# Designing a minibinder for an Arthrobacter DUF6318 domain-containing protein

The target sequence: MNIPVPEKPALADENSVEGLEAFTEWWFELLNYAQATNDFEPLWAVTDKGCKTCTNFEDFVQASYSDEGWIAGGDVKVQSFDSTLEPTVDGTIDSYVSTTQAALTVYGQKGAPKEYFDAYSEPRVGLAISAHESGTWRMYDYGDITVSND

The starting binder: MPKSIDELTDELFEIALPIFRELVRAARREHGSLDAPLTFAVIRAFIKSLKRLLNERFSDPRVRRILRDRVIRRVLASIASKSPSPLLSFSDEQ

Predicted complex (target, then binder):
């Protein structure tokens, strides 16, 4: 059945910490939508094609949906957000995001489980790299940077 | 011949990484663990220390900004723990 594309928040185009937070939360909703539907067009529409993390994620999801497979669970949820809006020399903005993720199961034909990834309920920290371009935000990359205990 | 930006980044990374690790250790000693809000505070404190170091060593503001950005990215990439899921990790340096 059709899952609706997550609606863009009104604030998500604002060039402010609050706007970037809204954009970033929505970006994860688009990522969750892609994971649940194998439809990456909404995510890529606001994401730079050079995002290697995004390409690797897409490859995983597309492989999971092949041969009548599907993904259950795996939703990523933003728990907190921090950014100063200080631009890099490339004009991008670093933001720090904490997330949790539900357990993810890849099912195959006849509902046989093929792969399983544990939830993480203790928030992990990621770096989101964004820029405000022509009145809207664009995600350039995202990745986990949770501090190692060593 | 003056050092390249790449060479300066390498040298600064070797100085900056211990600073970040000590900020992490100090936070853990005081609070017991490093949750997300405390991680954000440590990163902000680290960036402040890095800016101070750069101001002491380089007079050209563009050089300072380039080195700031490269060193931050490299320190954060080096401290990242293994994700329990392969999803949404900075996987390759390429």
């Amino acid at each position: 059945m059709n899952i609706p594309v997550p609606e863009k928040p009104a604030l998500a185009d604002e060039n402010s910490v609050e706007g970037l937070e809204a954009f970033t939360e929505w970006w994860f909703e688009l990522l969750n939508y892609a994971q649940a539907t194998n439809d990456f067009e909404p995510l890529w529409a606001v994401t730079d094609k050079g995002c290697k993390t995004c390409t690797n994620f897409e490859d995983f999801v597309q492989a999971s949906y092949s041969d009548e497979g599907w993904i259950a669970g795996g939703d990523v949820k933003v728990q907190s957000f921090d950014s100063t809006l200080e631009p890099t020399v490339d004009g991008t903005i670093d933001s720090y995001v904490s997330t949790t993720q539900a357990a993810l199961t890849v099912y195959g034909q006849k509902g046989a489980p093929k792969e399983y990834f544990d939830a993480y309920s203790e928030p992990r920290v990621g770096l989101a790299i964004s820029a405000h371009e022509s009145g809207t935000w664009r995600m350039y990359d995202y990745g986990d940077i949770t501090v190692s205990n060593d | 011949m003056p050092k390249s930006i790449d060479e300066l980044t390498d040298e600064l990374f070797e100085i900056a990484l211990p600073i970040f690790r000590e900020l992490v250790r100090a936070a853990r000693r005081e609070h017991g663990s490093l949750d997300a809000p405390l991680t954000f505070a440590v990163i902000r404190a680290f960036i402040k220390s890095l800016k101070r170091l750069l101001n002491e060593r380089f007079s050209d503001p563009r050089v300072r900004r380039i080195l700031r950005d490269r060193v931050i990215r490299r320190v954060l990439a080096s401290i990242a723990s293994k994700s329990p899921s392969p999803l949404l990790s900075f996987s390759d340096e390429q």

Every structure and outcome here is computed, with each change judged by a model's score for the predicted interface and never by experiment.

## 1. What do Arg44Gly, Lys51Thr and Phe90Tyr do together?

In the starting binder, Arg44 and Lys51 form salt bridges with target Asp82 and Glu86, while Phe90 rests on a patch including target Leu127 and Ile145.

This candidate ranks far lower than the template, the best design so far, which changes only when a candidate beats it. Both bridges vanish and Tyr90 leaves Leu127. Lost charge pairing is a plausible cause, though the substitutions cannot be separated.

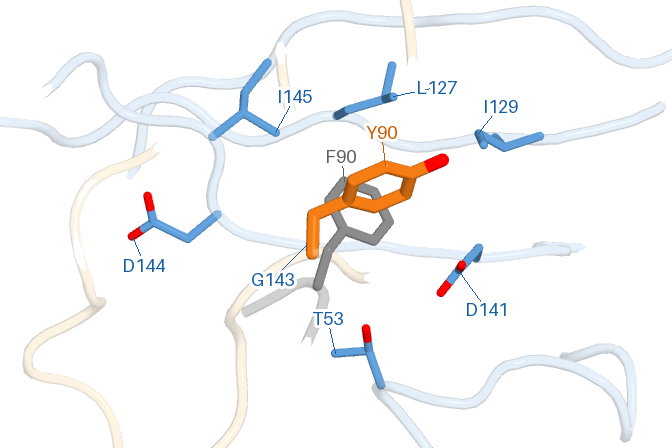
Phe90Tyr near target Leu127, Asp144 and Ile145, with the old side chain gray, the new one orange and target residues blue. In every panel, a dashed line is a polar contact in that particular model; the discussion ignores those that don't recur across predictions.

## 2. How does Leu87Met compare?

The binder's loop residue Leu87 lies against target Phe57 and Phe60.

Predicted affinity is essentially unchanged, so the template stays. Met87 finds no stable partner, suggesting that leucine's contacts here contribute little.

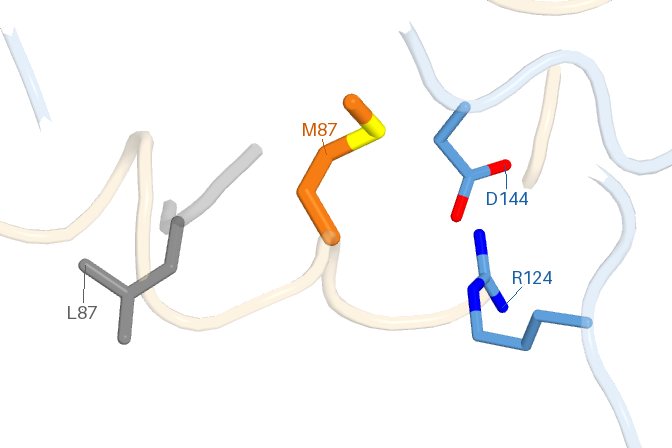
Leu87Met with target Arg124 and Asp144, the old binder overlaid on the new pose.

## 3. What follows from Arg73Lys?

Arg73, on the binder's third helix, pairs with target Asp94 and leans on Leu127 and Ile129.

Computed binding goes down. Lysine keeps the charge but holds none of those contacts in this model, which probably accounts for the drop.

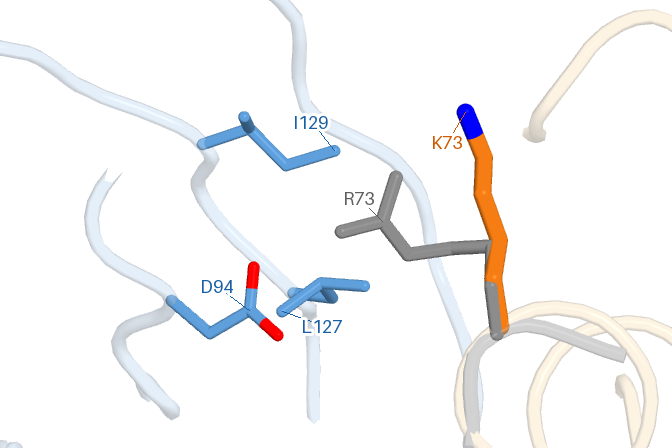
Arg73Lys beside target Asp94, Leu127 and Ile129.

## 4. How do Lys51Leu, Lys82Ile and Phe90Trp fare?

Binder Lys51 pairs with target Glu86, the backbone of Lys82 hydrogen-bonds to target Arg124, and Phe90 covers the target's Leu127 patch.

The candidate is far inferior by the score. Trp90 still covers much of that patch, but the salt bridge is gone and Ile82 only grazes Arg124. Those polar losses may matter more than the larger ring.

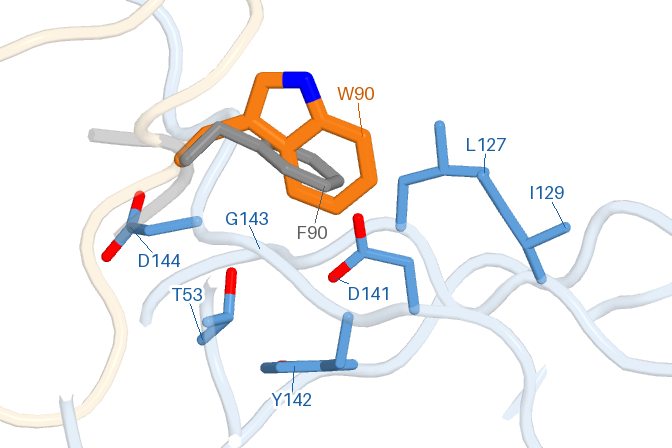
Phe90Trp among target Leu127, Ile129 and Tyr142.

## 5. What about Asp6Ser, Arg68Phe and Ser81Glu?

Binder Asp6 has no lasting target contact. Arg68 binds target Glu86 and the Pro87 backbone, and Ser81 hydrogen-bonds to target Arg124 and Thr146.

Predicted affinity is much lower. Glu81 gains a salt bridge to Arg124 but gives up one bond to Thr146, and Phe68 engages nothing. Losing arginine's hold on the target loop may outweigh the new pair.

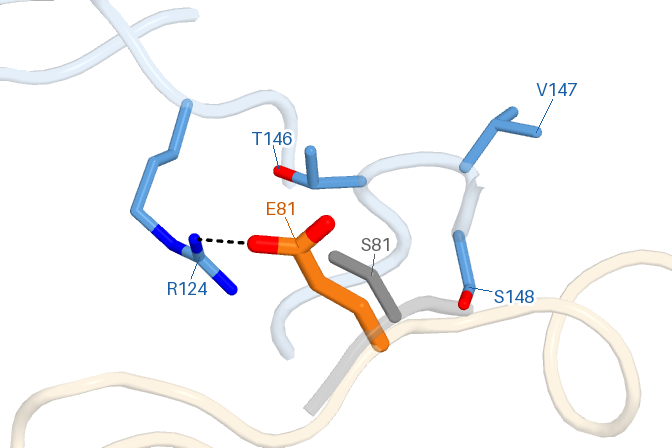
Ser81Glu with target Arg124, Thr146 and Ser148.

## 6. What happens with Phe40Arg?

From the binder's second helix, Phe40 sits on target strand residues Ser80, Asp82, Tyr96, Val97 and Val125.

Computed binding falls steeply, and the model cannot place the binder reliably. A flexible, charged chain probably suits this partly hydrophobic surface poorly, even with Asp82 nearby.

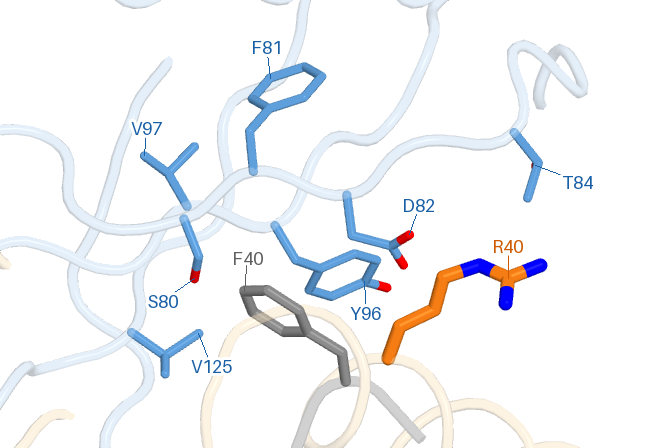
Phe40Arg with target Asp82, Tyr96, Val97 and Val125.

## 7. Where do Val24Trp, Arg28Ser and Lys51Arg lead?

On the binder's first helix, Val24 touches target Val147 and Arg28 hydrogen-bonds to target Asn149. Lys51 pairs with target Glu86.

The candidate ranks much lower. Arg51 keeps the bridge and Trp24 still meets Val147, but Ser28 hardly reaches Asn149, and binder Leu34 loses Val147. The first-helix substitutions may unsettle the fit around the target's tail.

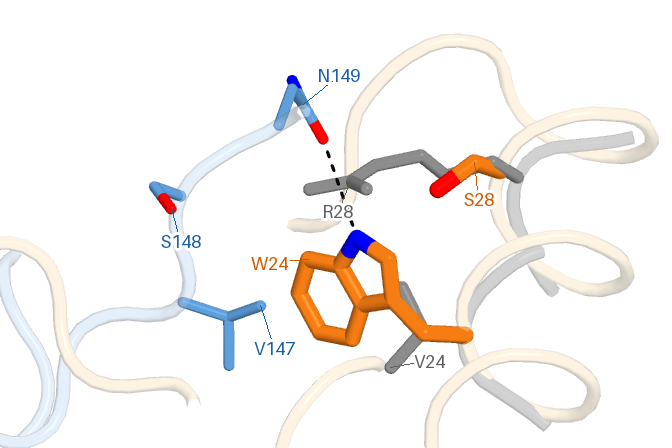
Arg28Ser and Val24Trp beside target Val147, Ser148 and Asn149.

## 8. What does Leu87His change?

This substitution returns to the binder leucine against target Phe57 and Phe60.

Predicted affinity is higher, and the candidate becomes the template. His87 keeps both partners and adds target Phe117, although binder Leu88 loses target Tyr142. A flat ring plausibly fits this aromatic cluster better than leucine or methionine does.

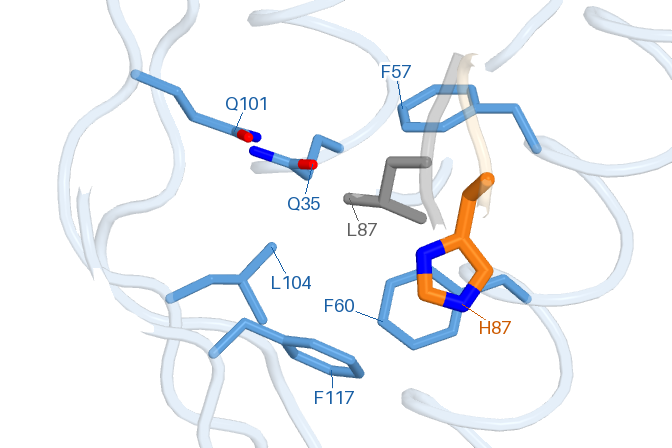
Leu87His with target Phe57, Phe60 and Phe117.

## 9. How do Ile66Asp, Ile79Met and Glu93Asn compare?

In the template, binder Ile66 brushes target Val89, Ile79 touches target Val147 and bonds backbone to backbone with Ser148, and Glu93 pairs with target Lys52.

The candidate is superior by the score, so all three substitutions carry forward. Asp66 remains marginal, Met79 keeps only the backbone bond, and Asn93 loses the salt bridge. These contacts do not explain the gain.

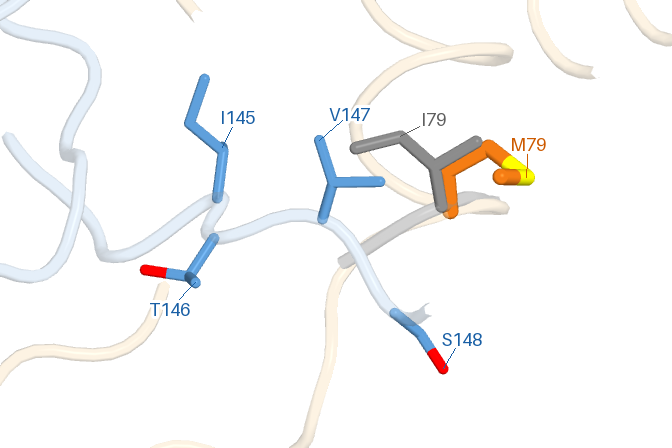
Ile79Met near target Val147 and Ser148.

## 10. What comes of Ser33Lys, Arg73Lys and Ser89Gln?

Binder Ser33 has no regular partner, Arg73 meets target Asp94, Leu127 and Ile129, and the Ser89 backbone bonds to target Thr53.

Computed binding holds level, and the template stays. Lys33 gains a bridge to target Glu122, Gln89 keeps the backbone bond, and this time Lys73 retains all three partners. Lysine's effect at 73 therefore seems to depend on its surroundings.

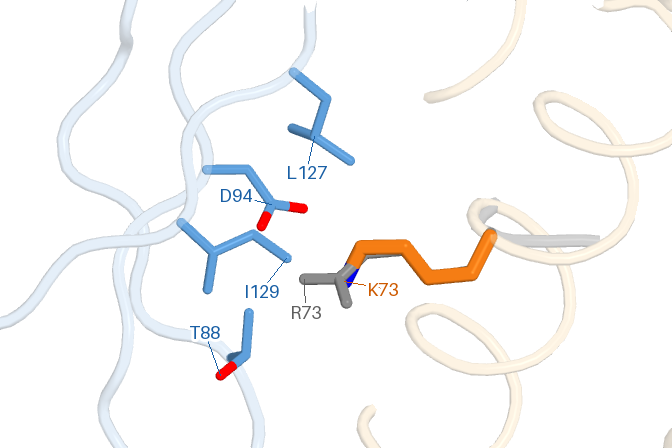
Arg73Lys with target Thr88, Asp94, Leu127 and Ile129.

## 11. What do Leu34Phe, Phe40Met and Ala80Trp bring?

Binder Leu34 touches target Val147, Phe40 spans the target strands around Tyr96, and Ala80 meets target Ile145.

Predicted affinity drops sharply. Both new rings keep the old partners without adding any, while Met40 reaches target Ser98 but releases Ser80, Phe81 and Asp82. Losing the ring at 40 could be responsible, as could crowding elsewhere.

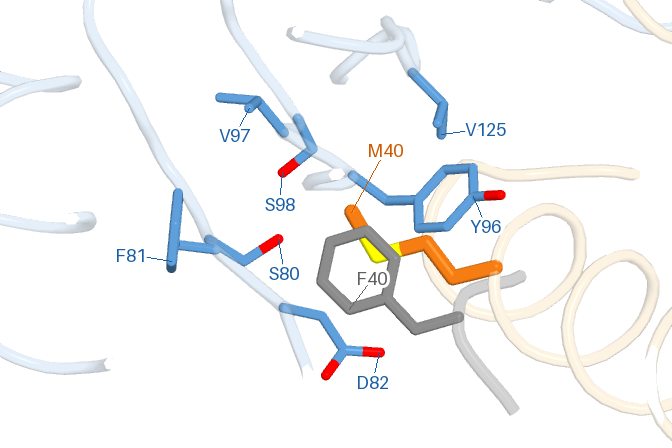
Phe40Met with target Ser80, Asp82, Tyr96 and Ser98.

## 12. How do Leu34Glu, Ile43Glu and Ser89Thr fare?

Binder Leu34 and Ile43 rest on target Val147 and Tyr96 respectively, and the Ser89 backbone bonds to target Thr53.

The candidate ranks far lower, with no dependable binding arrangement. Placing two carboxylates against hydrophobic groups on an already acidic target is the likeliest problem.

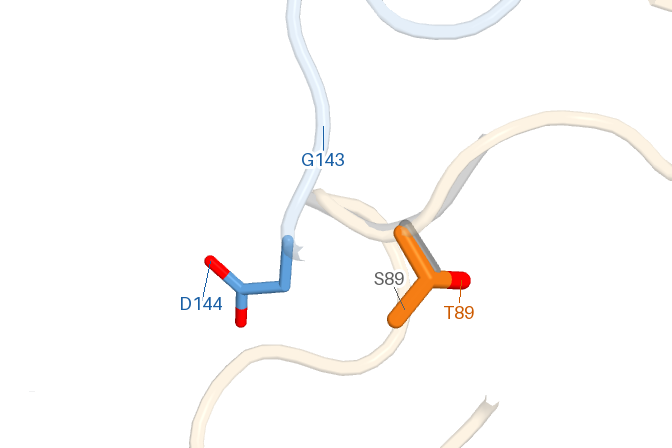
Ser89Thr near target Gly143 and Asp144.

## 13. What does Ser89Gln do alone?

The binder's Ser89 meets target Thr53 through its backbone.

The candidate ranks about level, leaving the template in place. Gln89 keeps that bond and adds one to the target Asp144 backbone, while binder Phe90 loses target Asp141. An extra hydrogen bond may gain little when it replaces bonds to water.

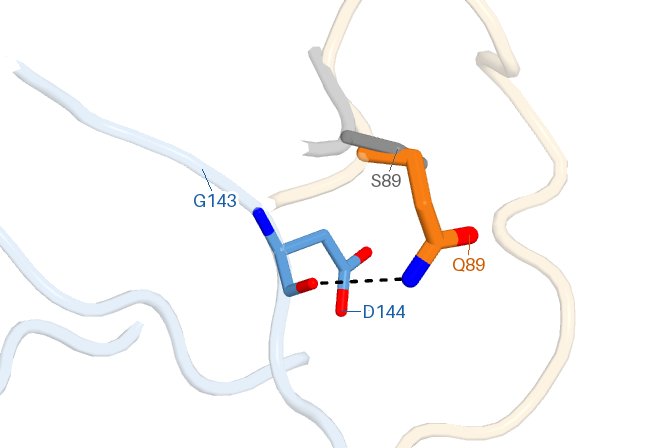
Ser89Gln beside target Gly143 and Asp144.

## 14. What about Asp69Ile, Ser83Glu and His87Ser?

Binder Asp69 contacts target Thr88 and the Val89 backbone, Ser83 hydrogen-bonds to target Asp144, and His87 lies against target Phe57 and Phe60.

Computed binding goes down heavily, and the binder shifts position. Ile69 moves to target Ile129 and Tyr140, Glu83 loses Asp144, and Ser87 leaves the aromatic cluster. Repulsion between Glu83 and Asp144 may contribute, but three footholds change at once.

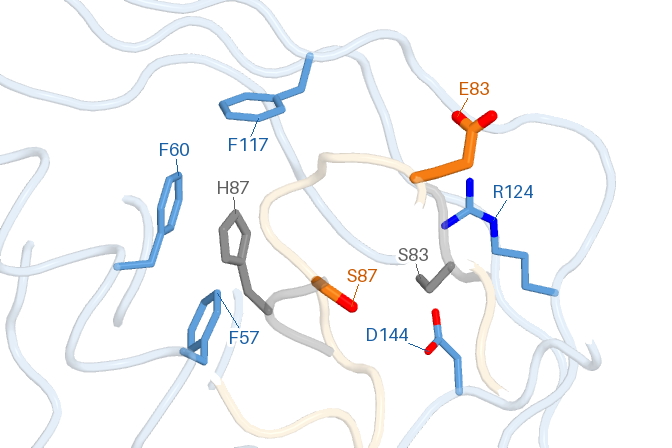
His87Ser and Ser83Glu with target Phe57, Phe60 and Asp144.

## 15. What follows from Leu34Ile?

Leu34, in the loop after the binder's first helix, nestles against target Val147.

The candidate is inferior by the score. Ile34 gains a backbone bond to target Asn149 but loses Val147. Branching closer to the backbone probably spoils the fit, despite the similar hydrophobicity.

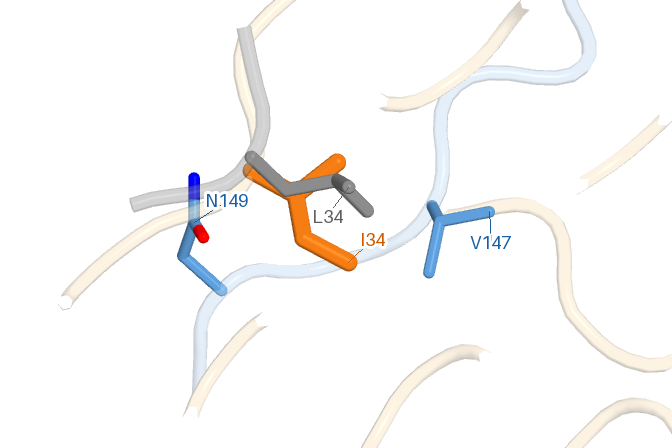
Leu34Ile near target Val147 and Asn149.

## 16. How does Arg73His compare?

Binder Arg73 still pairs with target Asp94 and lies over Leu127 and Ile129.

Predicted affinity barely moves, so the template stands. His73 hydrogen-bonds to Asp94 and touches Leu127. Across the variants at 73, keeping these partners seems to matter more than a full positive charge.

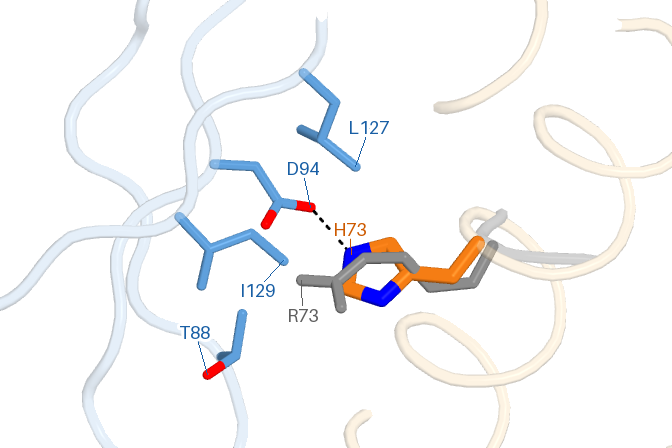
His73 in place of arginine, with target Asp94, Leu127 and Ile129.

## 17. Where do Asp66Pro, Ser85Phe and Ser89Gln lead?

Binder Asp66 and Ser85 only skim target Val89 and Gln101 respectively, while the Ser89 backbone bonds to target Thr53.

Computed binding goes up, making this the template. Pro66 settles onto Val89, Phe85 spreads across target Gln101, Leu104, Phe117, Asp118 and Tyr120, and Gln89 again reaches the target Asp144 backbone. Since Ser89Gln alone was neutral, the new nonpolar packing probably helps, though the shares of Pro66 and Phe85 are unknown.

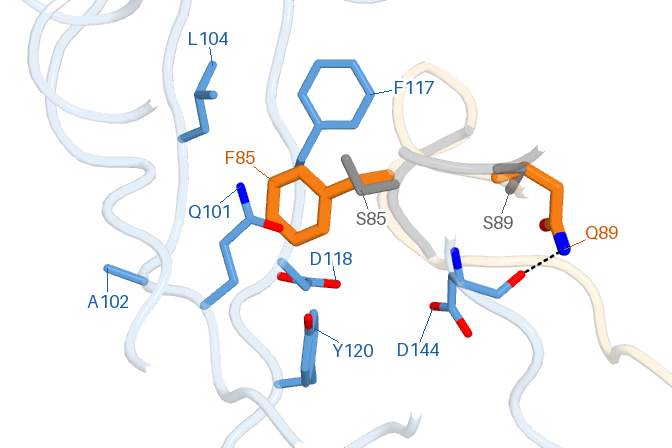
Ser85Phe and Ser89Gln with target Leu104, Phe117, Tyr120 and Asp144.

## 18. What do Pro66Val, Arg68Asp and Ala80Gln do together?

Binder Pro66 touches target Val89, Arg68 holds target Glu86 and Pro87, and Ala80 meets target Ile145.

The candidate ranks far lower. Val66 and Gln80 keep their partners, but Asp68 loses both of its own, and binder Gln89 drops its hydrogen bonds. Reversing the charge near Glu86 is the leading suspect.

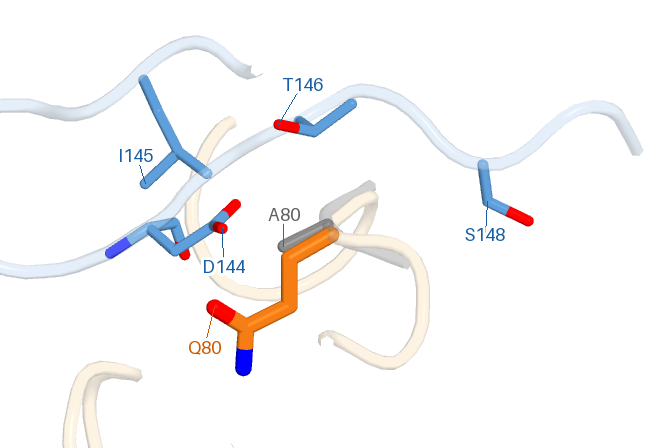
Ala80Gln beside target Asp144, Ile145 and Thr146.

## What does this target want from a binder?

The best design is candidate 17, which ranks far higher than the start and has a confidently predicted interface. It carries Ile66Pro, Ile79Met, Ser85Phe, Leu87His, Ser89Gln and Glu93Asn.

Its sequence: MPKSIDELTDELFEIALPIFRELVRAARREHGSLDAPLTFAVIRAFIKSLKRLLNERFSDPRVRRPLRDRVIRRVLASMASKSPFPHLQFSDNQ

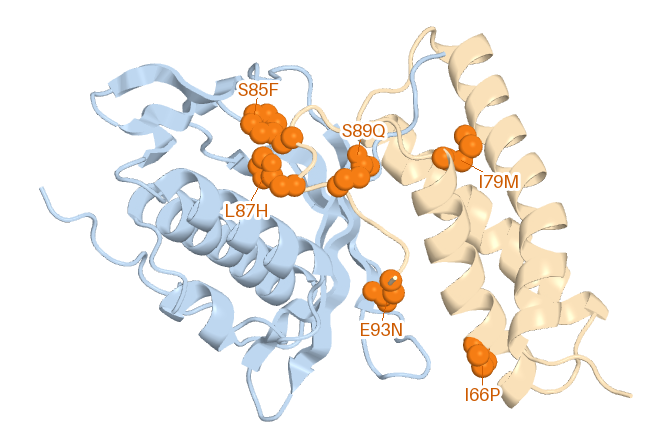
The final complex, with the target pale blue, the binder pale orange and side chains that differ from the start as orange spheres.

The predictions favor hydrophobic anchors on the binder: Phe40 and Ile43 over target Tyr96, Leu34 against target Val147, and Phe90 on the target's Leu127 patch. In the binder's last loop, they favor rings facing the target's aromatic residues, clearly for His87 and probably for Phe85, with small serines at 81 and 83 bonding to target Arg124 and Asp144.

They also favor positive side chains at binder positions 44, 51 and 68, opposite target Asp82 and Glu86, although that evidence comes from combined substitutions. Position 73 appears to need a hydrogen-bond donor that reaches target Asp94, and position 89 accepts serine or glutamine.

The changes to avoid, by these predictions, are arginine at 40, isoleucine at 34 and, less certainly, acidic residues against the target's hydrophobic patches or carboxylates.